Researcher: The target is a Clostridium nucleotidyltransferase/DNA polymerase involved in DNA repair, possibly just one domain of it.

Target sequence: MLSIREVINMNIDFKICDILEKKVMTTTGEEQEIWIKKFDIFTNRNLFKQFNLKDKLEEVENIKKEVLKIVQ

Starting antibody Fv, with heavy (HC) and light (LC) chains each numbered sequentially: VH: QVQLQESGPGLVKPSETLSLTCTVSGYSVTGPYSVNWIRQPFGKGLEWMGYILPLGFTRFNPSLKNRVTISRDTSKNQFSLKLSSVTAADTAVYYCARDNNLTRLAYWGQGTTVTVSS VL: DIQMTQSPSSLSASVGDRVTITCRASQDIDERLNWYQQKPGKAPKLLIYYASNLQSGVPSRFSGSGSGTDYTFTISSLQPEDIATYFCQQYSLRGSTFGGGTKLEIK

Folding the sequences together gives this model.
């Protein structure tokens, strides 16, 4: 059973995935590969939580902040 | 219980385009997913062909990228594979597979055999 | 492009044996490695993802380990129903590569 906070967090994560895919679709070359790498890191966020990988979780948080700034 | 089913002609002539459809049904775990195409020549290993992401971004195996197209029809929950200029080397079982949260291929169709022959 | 070298290509073992299969990547794949079981005439079945995570419903005798370029799949006590071909897969949004497979038979 998901809590209200868990549902809110899932909705934010879906928006971040949507923006990440859009960045991948609208860029080319080296920039596109950078966005693919960011998306790839973000998709593994739950595994990073499961293994308590602090450096990887910091990368995920930085990606979230960067992506959310795009939608301002 | 996500389910995938491949369909399309079992026989394709050399130099023509192989065209397959994957129909995806059932409920999924939360999160985005990709649909992937994988093929397997009889008695041989698995070869990843490419994927399509929820908004339509595609990426292909470099050995096939000039011949392969993956697309979707969201109105029919269908995903298409097209492989151009086929030869006997393209004879294989073709699978569509859906990942779980973009990390692993948790759901596979049963596969469909395509033979390339005159 | 990442190459996956899986060994051995075939293996014969007795019920109850510990079975080990390895995959080596041509470069560091950051534990983005999955293991699949394929029985004759069937699609592959996911067993292990992210090098060491057991997929839901998969028996605990299956395990995976490794980091960097070297990964290991283990069956702790072989059962008759484990006769299959096993594949590793490097999987990421940059692309994917399967290992050549290991055909496992019971003596």
């Amino acid at each position: 059973m998901l809590s209200i906070r868990e549902v809110i967090n899932m909705n934010i994560d879906f928006k971040i995935c949507d923006i990440l895919e859009k960045k991948v679709m609208t860029t080319t070359g080296e920039e596109q590969e950078i966005w693919i790498k960011k998306f790839d890191i973000f998709t593994n966020r739950n595994l990073f939580k499961q293994f308590n990988l602090k450096d990887k979780l910091e990368e995920v948080e930085n990606i979230k902040k960067e992506v959310l700034k795009i939608v301002q | 219980q996500v389910q995938l089913q491949e369909s399309g002609p079992g026989l394709v002539k050399p130099s023509e385009t192989l065209s397959l459809t994957c129909t995806v049904s059932g409920y999924s775990v939360t999160g985005p997913y990709s649909v992937n195409w994988i093929r397997q020549p009889f008695g041989k290993g698995l070869e990843w062909m490419g994927y399509i992401l929820p908004l339509g971004f595609t990426r292909f195996n470099p050995s096939l990228k000039n011949r392969v197209t993956i697309s979707r029809d969201t109105s029919k929950n269908q995903f298409s594979l097209k492989l151009s200029s086929v030869t006997a080397a393209d004879t294989a079982v073709y699978y569509c597979a859906r990942d779980n949260n973009l990390t692993r291929l948790a759901y596979w169709g049963q596969g469909t055999t395509v033979t390339v022959s005159s | 492009d990442i190459q996956m070298t899986q060994s051995p290509s075939s293996l014969s073992a007795s019920v109850g044996d510990r079975v080990t299969i390895t995959c080596r990547a041509s470069q560091d794949i950051d534990e983005r490695l999955n293991w699949y079981q394929q029985k004759p005439g069937k699609a592959p079945k996911l067993l292990i993802y992210y090098a060491s995570n057991l997929q839901s419903g998969v028996p605990s005798r299956f395990s995976g380990s490794g980091s960097g370029t070297d990964y290991t799949f283990t069956i702790s006590s072989l059962q008759p129903e484990d006769i299959a071909t096993y594949f590793c897969q490097q999987y990421s949004l940059r692309g994917s590569t399967f290992g050549g497979g290991t055909k496992l038979e019971i003596k």

Modeller: All structures and binding effects here are model predictions, with no measurements behind them.

Researcher: With the starting design as the template, what comes of HC Pro54 to Leu, LC Tyr50 to His and LC Leu93 to Phe?

Modeller: The modelled interaction gets weaker, so the template stays. LC Tyr50 lies against target Leu47, Phe48 and Phe51, a greasy patch that may suit the smaller, more polar histidine less well. LC Leu93 rests on target Phe39 and Asp40, while HC Pro54 only grazes target Glu21. The variant has no reliable pose, so its contacts are unknown.

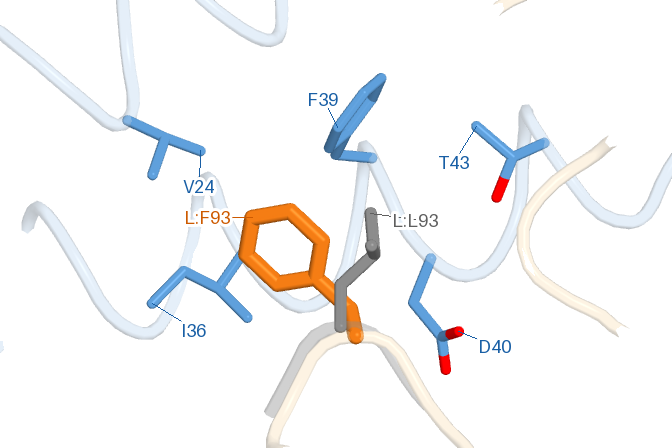
LC Leu93 to Phe near target Phe39 and Asp40, with the old side chain gray, the new one orange and target residues blue. In every panel, a dashed line is a polar contact in that particular model; the discussion ignores those that don't recur across predictions.

Researcher: What about HC Pro54 to Asn, HC Leu55 to Asn and LC Arg32 to Val?

Modeller: That scores far below the template and cannot be placed with confidence. HC Leu55 covers target Asp18, Glu21 and Lys22, and LC Arg32 forms a salt bridge with target Asp40. The replacements may fall short of those partners, but their effects can't be separated.

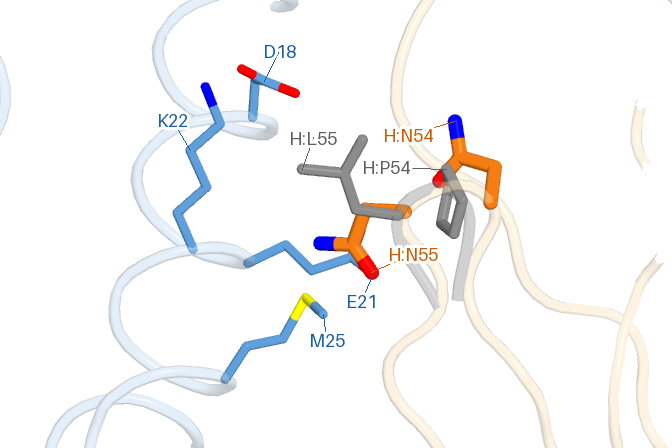
HC Leu55 to Asn and HC Pro54 to Asn, overlaid on the earlier pose beside target Asp18, Glu21 and Lys22.

Researcher: And HC Leu55 to Gln, LC Arg32 to Leu and LC Asn53 to Arg?

Modeller: This one is predicted to bind better and becomes the template. In CDR-H2, HC Gln55 keeps the backbone hydrogen bond to target Glu21 and adds a bond to the backbone of target Asp18. A long, neutral amide plausibly suits that charged stretch of helix. LC Arg53 stays against target Phe51, and LC Arg94 gains contact with target Ile36.

There are losses too: LC Leu32 gives up the salt bridge to target Asp40, and LC Asp30 loses its own to target Lys56. Neither seems indispensable.

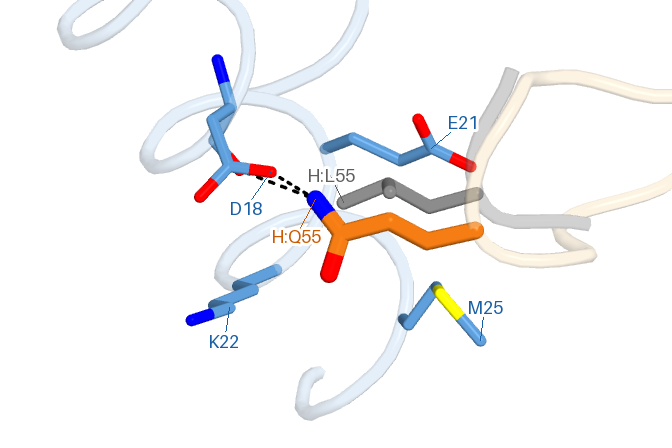
HC Leu55 to Gln among target Asp18, Glu21, Lys22 and Met25.

Researcher: From there, how do HC Thr103 to Ser and LC Arg53 to Tyr fare?

Modeller: They score about level with the template and aren't kept. HC Ser103 skims target Thr43 and Asn44 just as threonine does. LC Tyr53 adds target Leu47 to the contact with Phe51, but LC Tyr50 loses that phenylalanine, HC Phe57 loses target Ile36, and LC Arg94 loses a salt bridge to target Asp40. Gains and losses may cancel.

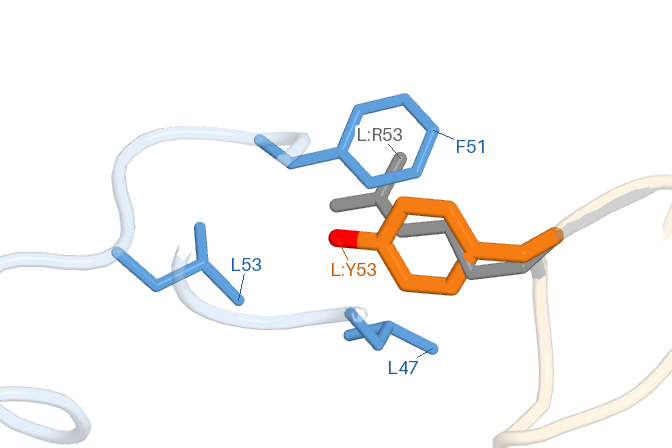
LC Arg53 to Tyr by target Leu47, Phe51 and Leu53, with the old binder overlaid on the new pose.

Researcher: Take HC Thr30 to Trp, HC Gln55 to Glu and LC Leu93 to His.

Modeller: The modelled interaction gets much weaker, with no dependable pose. Glutamate at HC 55 would put a negative charge beside target Asp18 and Glu21 and remove the amide's hydrogen bond donor. Histidine at LC 93 would bring polarity against target Phe39. HC Thr30 hardly reaches target Met10 and Phe14, so tryptophan's role is unclear.

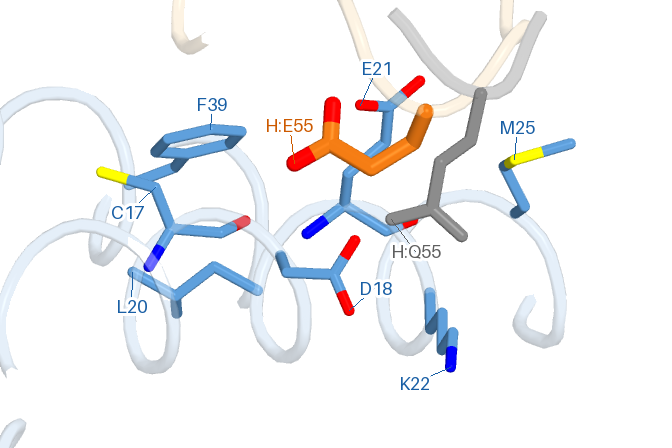
HC Gln55 to Glu, overlaid on the earlier pose near target Asp18, Glu21 and Lys22.

Researcher: What happens with HC Leu53 to Phe, HC Gln55 to Leu and HC Leu102 to Phe?

Modeller: It is predicted to bind far worse, and its placement is uncertain. HC Leu53 sits against target Glu21, and HC Leu102, in CDR-H3, against target Phe39 and Thr43. The starting design accommodates leucine at HC 55, so crowding by the rings is a reasonable suspicion, though the hydrogen bond from HC Gln55 to target Asp18 would also go.

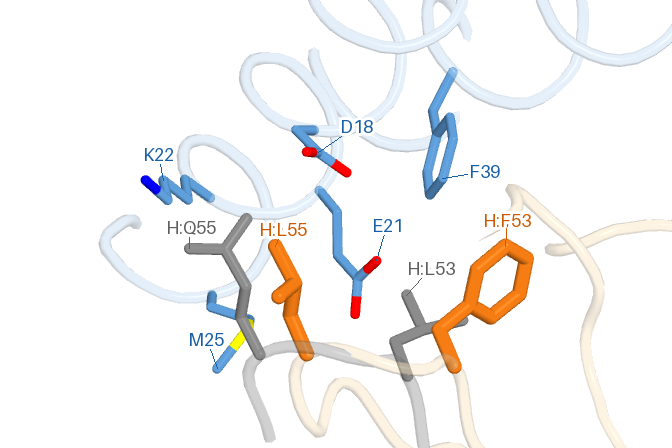
HC Gln55 to Leu and HC Leu53 to Phe near target Asp18, Glu21 and Phe39.

Researcher: How about HC Thr103 to Ile, LC Leu32 to Trp and LC Ser92 to Gly?

Modeller: The combination scores well below the template. All three original residues make only glancing contact, around target Asp40, Thr43 and Asn44. Larger hydrophobic groups may fit this polar face poorly, and glycine may loosen CDR-L3, but there is no trustworthy pose to check against.

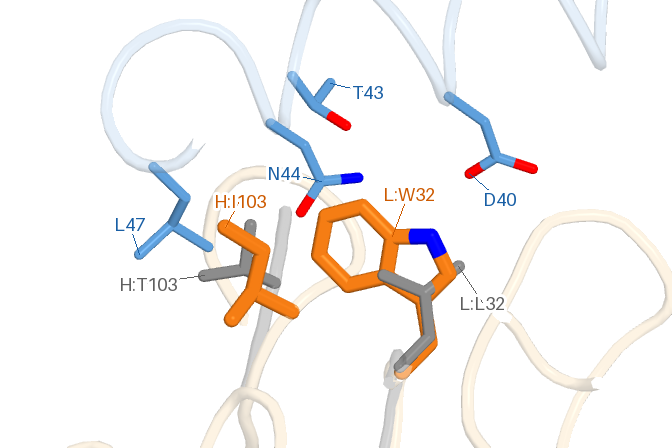
HC Thr103 to Ile and LC Leu32 to Trp, overlaid on the earlier pose by target Asp40, Thr43 and Asn44.

Researcher: What do HC Phe57 to Tyr and LC Leu93 to Tyr do?

Modeller: They make the modelled interaction far weaker and leave the pose unresolved. HC Phe57 nestles among target Val24, Met25, Gln32 and Ile36, and LC Leu93 meets target Phe39. Both sites are largely hydrophobic, so either tyrosine could be burying a hydroxyl without a partner.

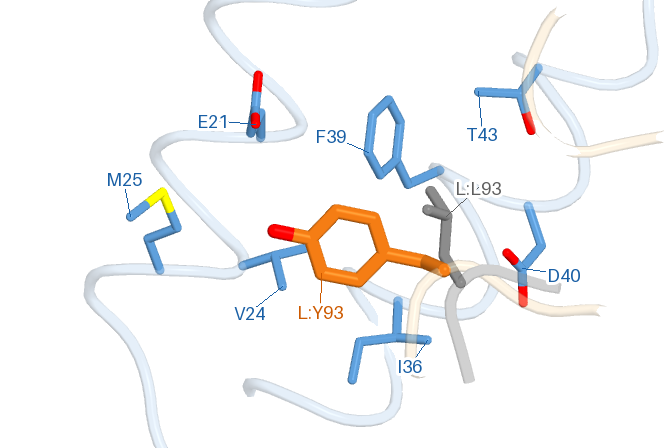
LC Leu93 to Tyr near target Ile36, Phe39, Asp40 and Thr43.

Researcher: And LC Tyr50 to Lys, LC Arg53 to Phe and LC Ser92 to Tyr?

Modeller: Predicted binding is much worse, with no settled pose. Lysine replaces the LC Tyr50 ring lying on target Leu47 and Phe51 with a flexible, charged chain. LC Tyr92 adds bulk where serine just brushes target Asp40. A ring at LC 53 is tolerated in the earlier tyrosine trial, making phenylalanine a less likely cause.

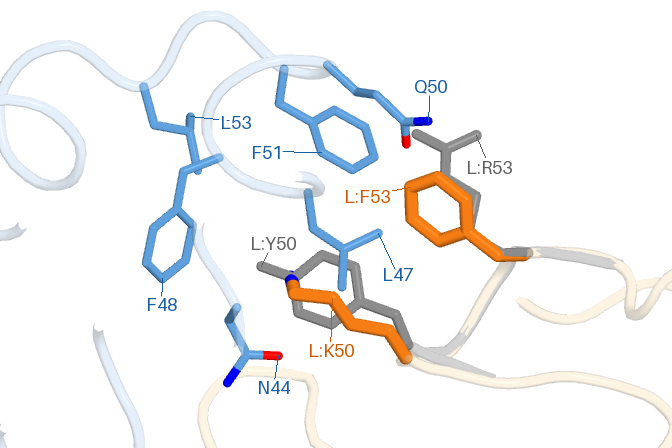
LC Tyr50 to Lys and LC Arg53 to Phe, overlaid on the earlier pose beside target Leu47, Gln50 and Phe51.

Researcher: What of HC Leu53 to His with HC Gly56 to Glu?

Modeller: The pair scores far below the template and has no credible placement. Both positions meet target Glu21, HC Leu53 through side-chain contact and HC Gly56 through a backbone hydrogen bond. A glutamate there could repel the target's carboxylate or strain a turn that relies on glycine.

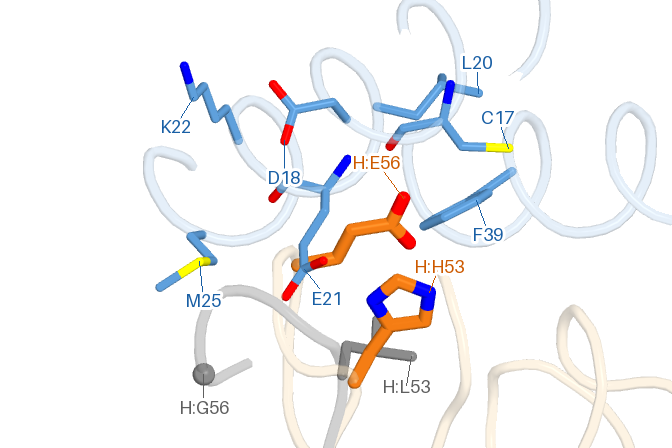
HC Leu53 to His and HC Gly56 to Glu, overlaid on the earlier pose around target Glu21.

Researcher: How does HC Pro54 to Ser with LC Glu31 to Tyr turn out?

Modeller: The modelled interaction gets stronger, and this becomes the template. Proline scarcely meets target Glu21, whereas HC Ser54 hydrogen bonds to it through both backbone and side chain, using donors that proline lacks. In CDR-L1, LC Glu31 has no lasting contact, but tyrosine spreads across target Leu47, Phe51 and Leu53.

LC Asp30 also regains its salt bridge to target Lys56, while LC Tyr50 and LC Arg53 let go of target Phe51. Either mutation, or both, could account for the gain.

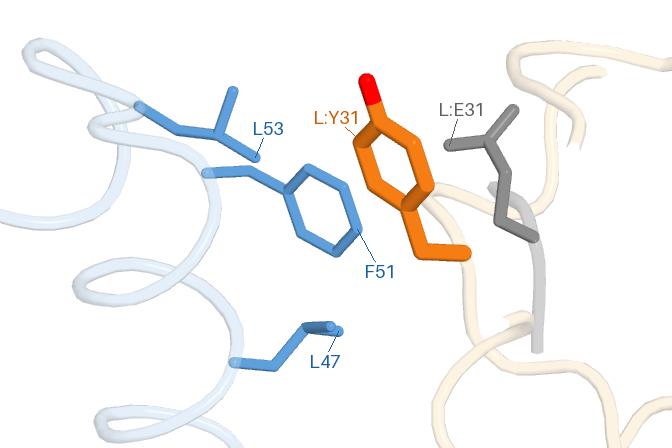
LC Glu31 to Tyr against target Leu47, Phe51 and Leu53.

Researcher: On that template, what about HC Leu53 to Asn and LC Tyr31 to Leu?

Modeller: It is predicted to bind much worse, and the pose becomes unreliable. Leucine at LC 31 is hydrophobic but may be too short to span the target patch that tyrosine covers. Asparagine at HC 53 would offer less nonpolar surface against target Glu21.

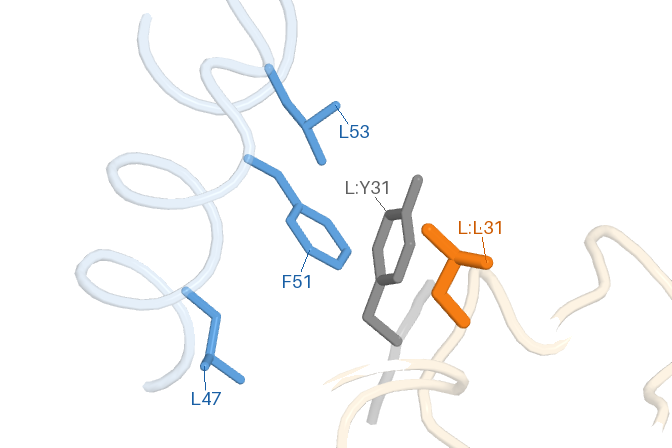
LC Tyr31 to Leu beside target Leu47, Phe51 and Leu53.

Researcher: And HC Leu53 to Arg with LC Arg94 to Lys?

Modeller: Those score far below the template, again without a clear pose. LC Arg94 only skirts target Ile36, Lys37 and Asp40, and lysine preserves its charge. Arginine at HC 53 might seem a partner for target Glu21, but every substitution there so far accompanies a large drop. Leucine's shape may matter, although it is never changed alone.

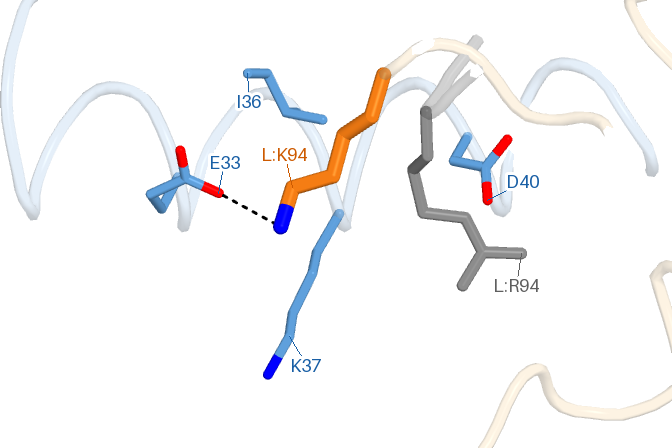
LC Arg94 to Lys near target Glu33, Ile36, Lys37 and Asp40.

Researcher: What follows from HC Leu102 to Val, LC Tyr31 to Ser and LC Leu93 to Phe?

Modeller: The modelled interaction weakens, and the binder shifts. HC Val102 meets target Asn46 and Leu47 instead of Phe39 and Thr43. LC Phe93 keeps its backbone bond to target Asp40 but trades target Phe39 for Ile36, and LC Ser31 holds no steady contact. Losing both leucine contacts with target Phe39, along with the tyrosine's coverage, probably contributes.

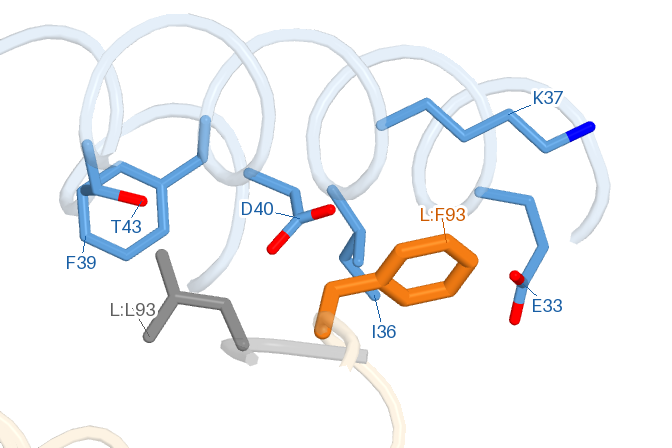
LC Leu93 to Phe among target Ile36, Phe39 and Asp40.

Researcher: How do HC Gln55 to Asn and LC Tyr31 to Glu compare with the template?

Modeller: They are predicted to bind far worse, with the placement in doubt. Asparagine keeps the amide but is a carbon shorter, perhaps too short for target Asp18 and Lys22. Glutamate at LC 31 removes the ring from the hydrophobic patch. Earlier templates tolerate that glutamate, so it may not explain the whole drop.

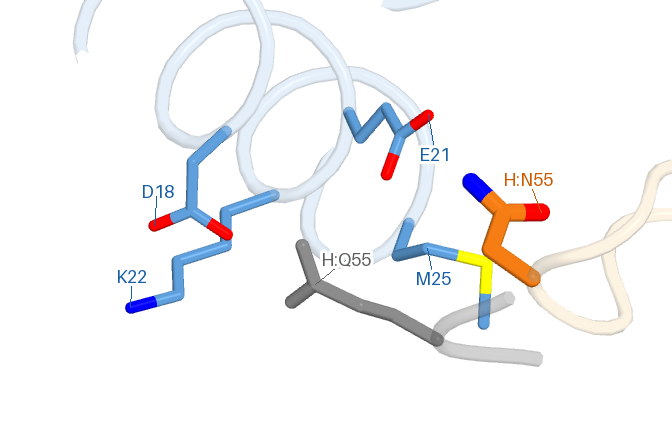
HC Gln55 to Asn near target Asp18, Glu21 and Lys22.

Researcher: What about HC Gly31 to Ser, HC Ala106 to Glu and LC Tyr91 to His?

Modeller: The variant scores below the template. HC Ser31 brushes target Phe14, as glycine does, and the other two positions have no stable target contact before or after. The contacts don't explain this result.

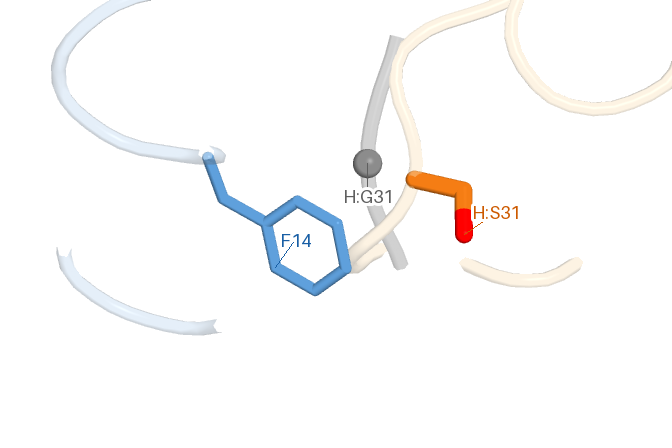
HC Gly31 to Ser beside target Phe14.

Researcher: And LC Tyr31 to Met, LC Leu32 to Met and LC Ser92 to Arg?

Modeller: The modelled interaction is much weaker, and the pose moves. LC Arg92 gains a salt bridge to target Asp40, but LC Met31 loses the hydrophobic patch, and LC Met32 meets target Asp40 instead of Asn44 and Leu47. HC Gln55 also loses its hold on target Lys22 and the Asp18 backbone. The new charge pair apparently cannot compensate.

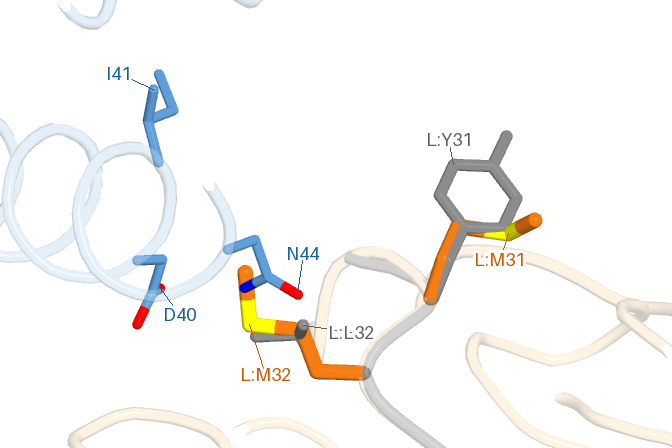
LC Leu32 to Met and LC Tyr31 to Met, with target Asp40, Ile41 and Asn44 and the old binder overlaid on the new pose.

Researcher: What comes of HC Gly31 to Ser, HC Arg104 to Phe and HC Leu105 to Lys?

Modeller: This is predicted to bind better and becomes the template. HC Ser31 now hydrogen bonds to target Asp18, and HC Phe104 settles against target Thr43, where arginine makes no steady contact. HC 105 stays out of contact. HC Gln55 switches from the backbone of target Asp18 to its side chain, and HC Asn101 reaches target Phe14. The same serine makes no such bond in its earlier trial, so its contribution seems to depend on the surrounding residues.

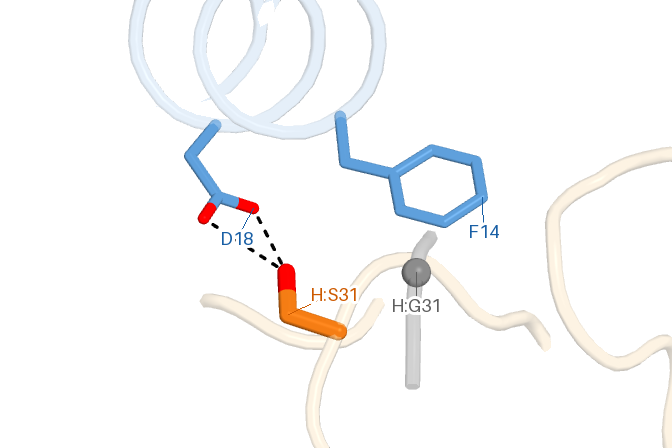
HC Gly31 to Ser with target Phe14 and Asp18.

Researcher: Which design is best overall?

Modeller: That last template, which scores far above the start and has a confidently predicted interface. It carries forward HC Ser31, Ser54, Gln55, Phe104 and Lys105, plus LC Tyr31, Leu32 and Arg53.

Its sequence is: VH: QVQLQESGPGLVKPSETLSLTCTVSGYSVTSPYSVNWIRQPFGKGLEWMGYILSQGFTRFNPSLKNRVTISRDTSKNQFSLKLSSVTAADTAVYYCARDNNLTFKAYWGQGTTVTVSS VL: DIQMTQSPSSLSASVGDRVTITCRASQDIDYLLNWYQQKPGKAPKLLIYYASRLQSGVPSRFSGSGSGTDYTFTISSLQPEDIATYFCQQYSLRGSTFGGGTKLEIK

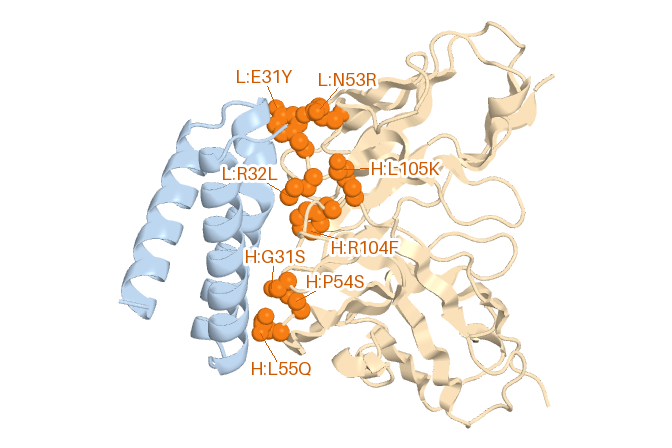
The final complex, with the target pale blue, the binder pale orange and side chains that differ from the start as orange spheres.

Researcher: So what does this target want from a binder?

Modeller: Around target Asp18 and Glu21, the predictions favor neutral hydrogen bond donors: serines at HC 31 and 54, glutamine at HC 55, and the backbone of HC Gly56 and Phe57.

On the hydrophobic surfaces, they favor phenylalanine at HC 57 against target Val24, Met25 and Ile36, and leucines at HC 53, HC 102 and LC 93 around target Phe39. HC Phe104 covers target Thr43, while LC Tyr31 spans target Leu47, Phe51 and Leu53, with LC Leu32 and Tyr50 also on Leu47. Salt bridges complete the interface, from HC Arg59, LC Asp30 and LC Arg94 to target Glu33, Lys56 and Asp40, respectively.

The predictions argue against acids at HC 55 or 56, asparagine at HC 55, rings in place of the leucines around target Phe39, and giving up the tyrosines at LC 31 or 50. Since every trial combines mutations, these preferences remain inferences.